The target is a putative quinol monooxygenase from Bacillaceae.

Target sequence: MGPVIITAVLKAKQGNEQKLYEELIKVASASQQEEGCTQYRLHQSIEDGGLFVLYESYRDEESLQLHIDSPHYKGYRETIQHLIETREVHKLGQII

Starting antibody Fv, numbered sequentially along each chain: VH: QVQLQESGPGLVKPSQTLSLTCSFSGFSLTDYSFGVGWIRQPSGKGLEWLAYITQQGYKIYNPSLKSRLTISKDTSKNQVSLKITSVTAADTAVYFCARLKKGAFRYWGQGTLVTVSS VL: DIQMTQSTSSLSASVGDRVTITCRASQRIHKQLAWYQQKPGKAVKLLIYYASKLHSGVPSRFSGSGSGTDYTLTISSLQQEDFATYFCQQGYYLRSTFGQGTKLEIK

All structures and outcomes here are computed predictions, untested by experiment.

If light-chain Y93->W went into CDR-L3, would the complex be more or less stable?

Prediction: About equally stable. Either aromatic ring rests against target P71, and the larger one finds no new partner. The starting sequence remains the working design.

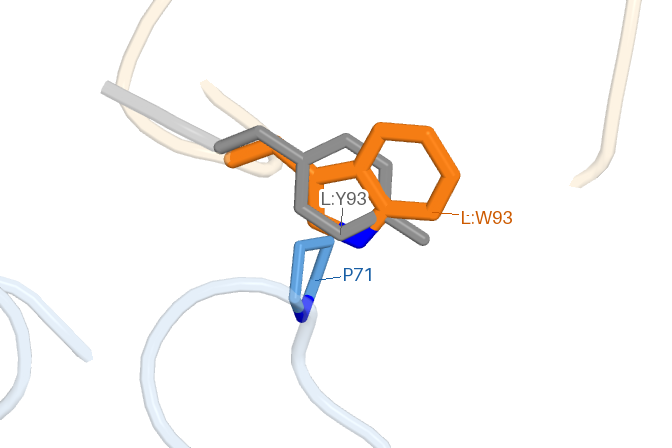
Light-chain Y93->W beside target P71, with the old side chain gray, the new one orange and target residues blue. These views use one predicted model apiece and draw its polar contacts as dashes; the discussion ignores those that don't recur across predictions.

In which direction does heavy-chain Q56->L, in CDR-H2, shift affinity?

Prediction: Upward. A hydrogen bond to target Q32 gives way to glancing contacts with target I25, S29 and Q32, while light-chain Y50 gains a hydrogen bond to target R59. This helix face may prefer a nonpolar neighbor. The substitution joins the working design.

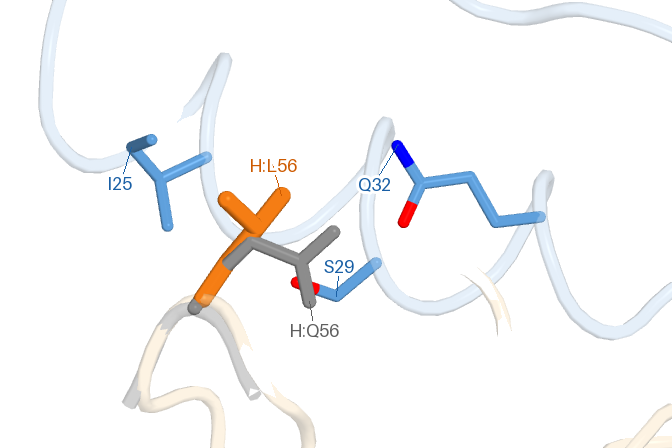
Heavy-chain Q56->L with target I25, S29 and Q32.

Does heavy-chain Y58->F, in CDR-H2, disrupt association with the target?

Prediction: Yes, association is disrupted. Both rings lie against target K26 and S29, so the contacts do not explain the loss. Tyrosine's hydroxyl may suit these polar neighbors, and tyrosine stays.

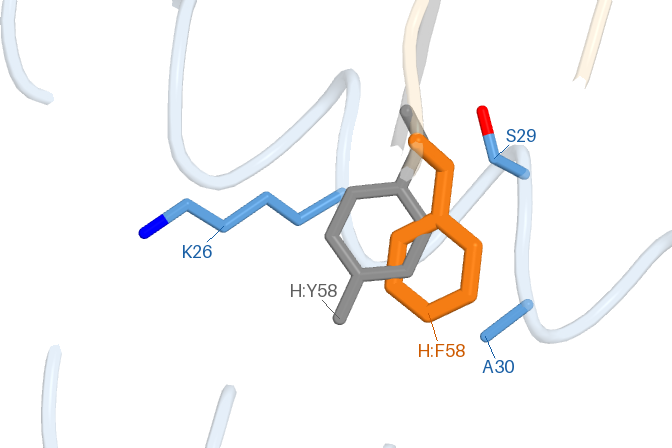
Heavy-chain Y58->F with target K26, S29 and A30.

Is light-chain Q32->M, in CDR-L1, a gain, a loss or neutral for binding?

Prediction: Neutral. Methionine fits against target E35, which glutamine only grazes, but light-chain Y50 loses its hydrogen bond to target R59. The changes may cancel, and glutamine is retained.

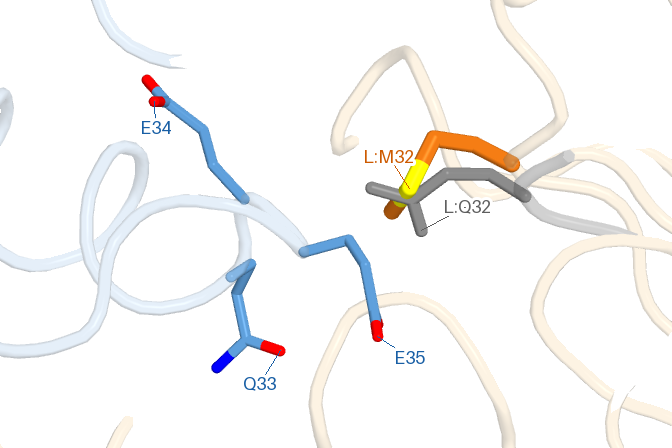
Light-chain Q32->M with target Q33, E34 and E35.

Would light-chain L94->F, in CDR-L3, make the complex more or less stable?

Prediction: Less stable. Leucine nestles against target A30 and Q33, whereas phenylalanine keeps only A30. Heavy-chain K102 also loses its packing against target E34. The bulky, flat ring probably fits this helix less well, and leucine stays.

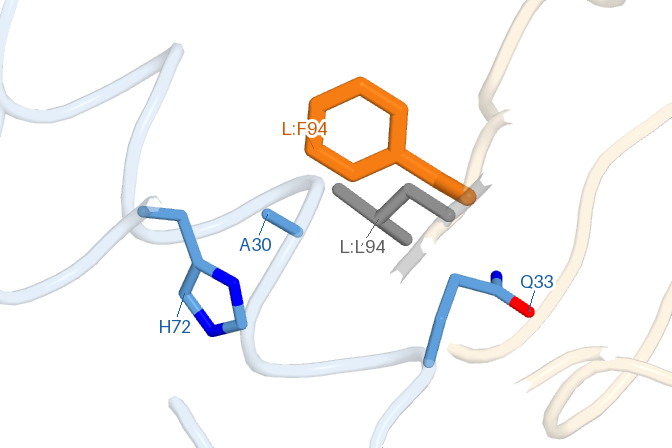
Light-chain L94->F with target A30, Q33 and H72.

Which way does heavy-chain K102->N, in CDR-H3, move affinity?

Prediction: Downward. Lysine hydrogen-bonds to the backbone of target Q32, E34 and C37. Of these, asparagine keeps only E34, probably because it is too short, although the bond from its own backbone to target Q33 survives. Packing against target Q33 and E34 also goes, and contacts gained elsewhere apparently cannot compensate. Lysine is kept.

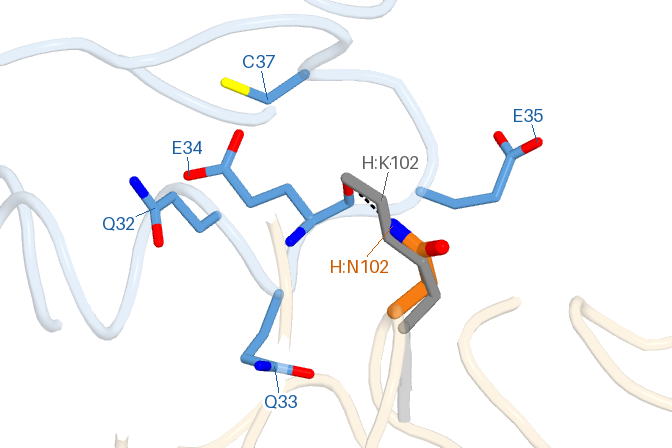
Heavy-chain K102->N with target Q32, Q33, E34, E35 and C37.

Does heavy-chain F34->T, in CDR-H1, disrupt association?

Prediction: No, association is promoted. Phenylalanine only brushes target Q33 and threonine makes no lasting contact, so the benefit is probably indirect, with a smaller residue letting the loops resettle. Heavy-chain Y32, L56 and L100 gain packing against target Q39, A28 and Q33, respectively. Heavy-chain K102 loses packing against target E34, as does light-chain L94 against target Q33. The working design now carries heavy-chain T34 and L56.

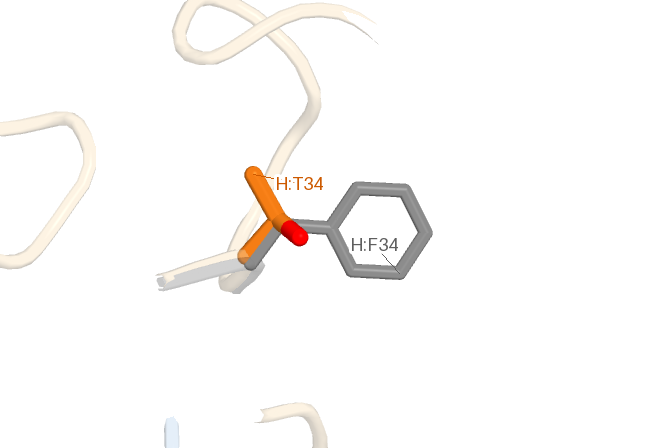
Heavy-chain F34->T, with no target residue near enough to draw.

Would you label heavy-chain D31->E, in CDR-H1, a gain, a loss or neutral?

Prediction: Neutral. Neither acidic side chain holds a contact with the target, so the extra length seems to matter little. The working design is unchanged.

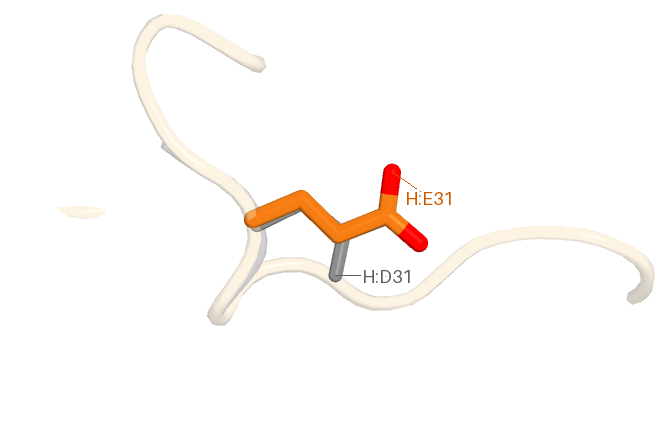
Heavy-chain D31->E, with no target residue close enough to show.

With heavy-chain L56->R in CDR-H2, is the complex more or less stable?

Prediction: Far less stable. Leucine now sits against target A28 and S29, while arginine finds no steady partner. Heavy-chain K102 loses packing against target Q33, though heavy-chain S33 gains a bond to the backbone of target Q32. A long, charged side chain seems ill suited to this partly nonpolar patch. Leucine stays.

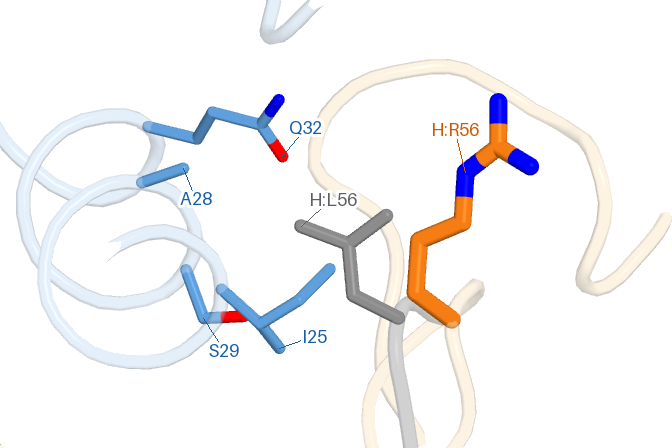
Heavy-chain L56->R with target I25, A28, S29 and Q32.

In which direction does heavy-chain L100->M, in CDR-H3, shift affinity?

Prediction: Neither direction. Leucine lies against target Q33, and the more flexible methionine only skims it, suggesting that a snug fit here contributes little. Leucine is retained.

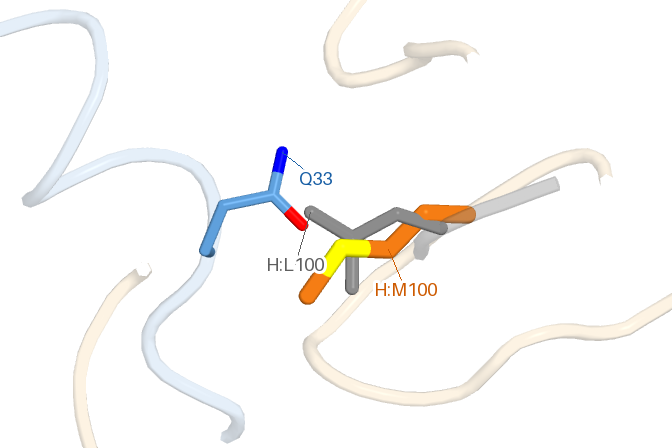
Heavy-chain L100->M with target Q33.

Does light-chain Q32->A, in CDR-L1, disrupt association?

Prediction: No, association is essentially unaffected. By this round, glutamine hydrogen-bonds to the backbone of target E35. Alanine gives up that bond, while light-chain L94 regains contact with target Q33. Together with the methionine result, this suggests a tolerant position. Glutamine remains.

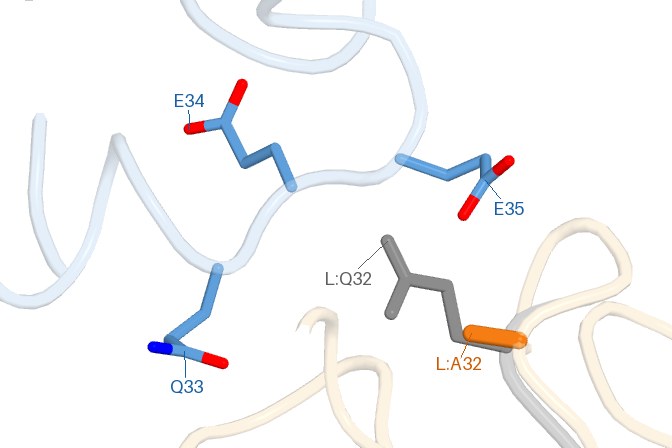
Light-chain Q32->A with target Q33, E34 and E35.

For binding, is heavy-chain Y32->N, in CDR-H1, a gain, a loss or neutral?

Prediction: Loss. Tyrosine leans on target Q32 and Q39 and hydrogen-bonds to the backbone of target Y40. Asparagine scarcely reaches target Q32 and is probably too small to span helix and strand. Tyrosine is kept.

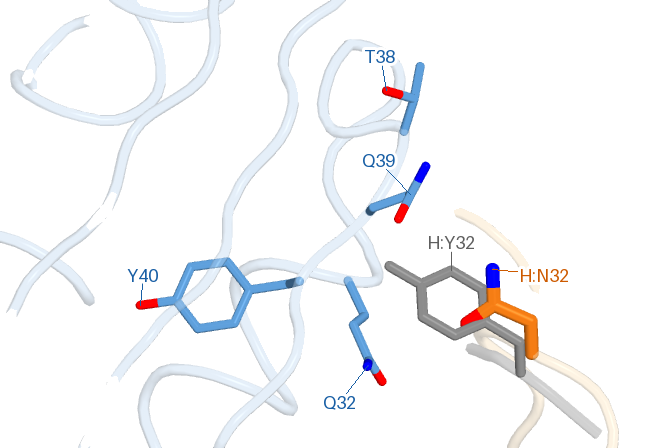
Heavy-chain Y32->N with target Q32, T38, Q39 and Y40.

If light-chain Y50->K went into CDR-L2, would the complex be more or less stable?

Prediction: Far less stable. Lysine touches target E35 as tyrosine does, but brings a positive charge close to target R59, and the salt bridge from light-chain K53 to target E35 disappears. Repulsion and the lost bridge probably outweigh any attraction to the glutamate. Tyrosine stays.

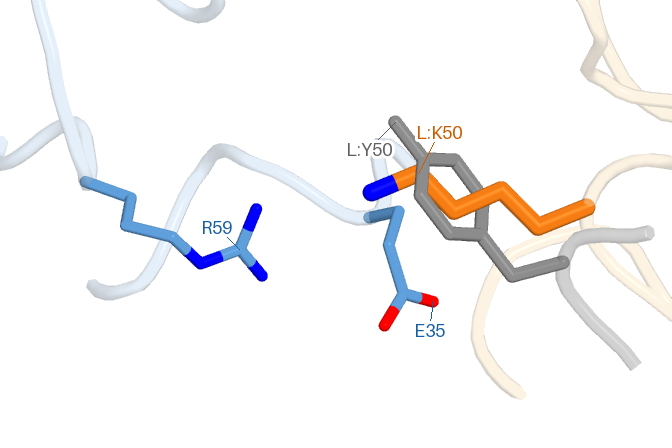
Light-chain Y50->K with target E35 and R59.

Which way does heavy-chain L56->F, in CDR-H2, move affinity?

Prediction: Neither way. Phenylalanine keeps leucine's contacts with target A28 and S29 and adds I25 and Q32. However, heavy-chain K102 loses its bond to the backbone of target Q32 and its packing against Q33, while heavy-chain Y32 switches backbone partners from target Y40 to C37 and Q39. Gains and losses may balance, and leucine remains.

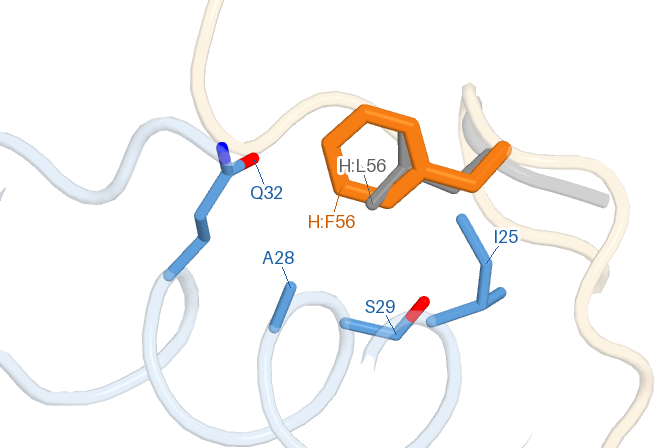
Heavy-chain L56->F with target I25, A28, S29 and Q32.

Does heavy-chain T54->N, in CDR-H2, disrupt association?

Prediction: No, association is promoted. Asparagine keeps threonine's hydrogen bond to target S29 but not its packing there. Heavy-chain S33 trades packing against target Q32 for hydrogen bonds to that residue's backbone and to target Q33, and heavy-chain L56 shifts from target A28 and S29 to I25. These neighboring adjustments may explain the benefit. The substitution is carried forward.

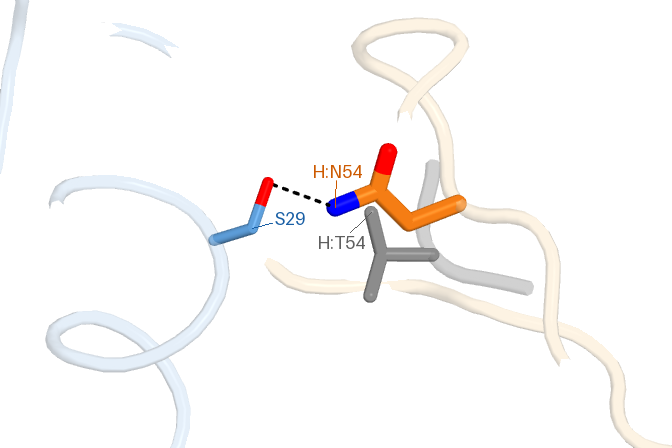
Heavy-chain T54->N with target S29.

The best design in the series combines heavy-chain F34->T, T54->N and Q56->L, and is predicted to bind far better than the start.

Final sequence: VH: QVQLQESGPGLVKPSQTLSLTCSFSGFSLTDYSTGVGWIRQPSGKGLEWLAYINQLGYKIYNPSLKSRLTISKDTSKNQVSLKITSVTAADTAVYFCARLKKGAFRYWGQGTLVTVSS VL: DIQMTQSTSSLSASVGDRVTITCRASQRIHKQLAWYQQKPGKAVKLLIYYASKLHSGVPSRFSGSGSGTDYTLTISSLQQEDFATYFCQQGYYLRSTFGQGTKLEIK

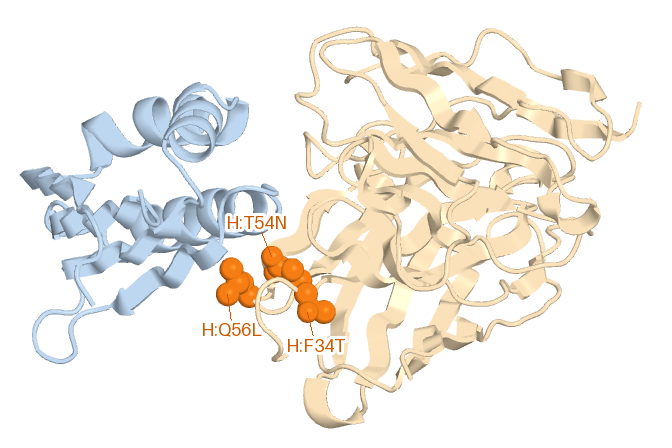
The final complex, with the target pale blue, the binder pale orange and side chains that differ from the start as orange spheres.

The predictions favor a binder that grips the target helix from I25 to Q33 and the loop and strand after it. In the heavy chain, they prefer lysine at 102 to reach the target backbone, tyrosine at 32 to span helix and strand, and tyrosine at 58 beside target K26 and S29. They also favor leucine or phenylalanine at 56, asparagine at 54, and the smaller threonine over phenylalanine at 34. In the light chain, they support leucine at 94 against target A30, with Y50 and K53 meeting target E35.

Light-chain 32 and 93 and heavy-chain 31 and 100 tolerate the substitutions tried, without predicted gain. The changes to avoid are shortening heavy-chain Y32 or K102 to asparagine, putting phenylalanine at heavy-chain 58 or light-chain 94 and, above all, placing positive charge at heavy-chain 56 or light-chain 50.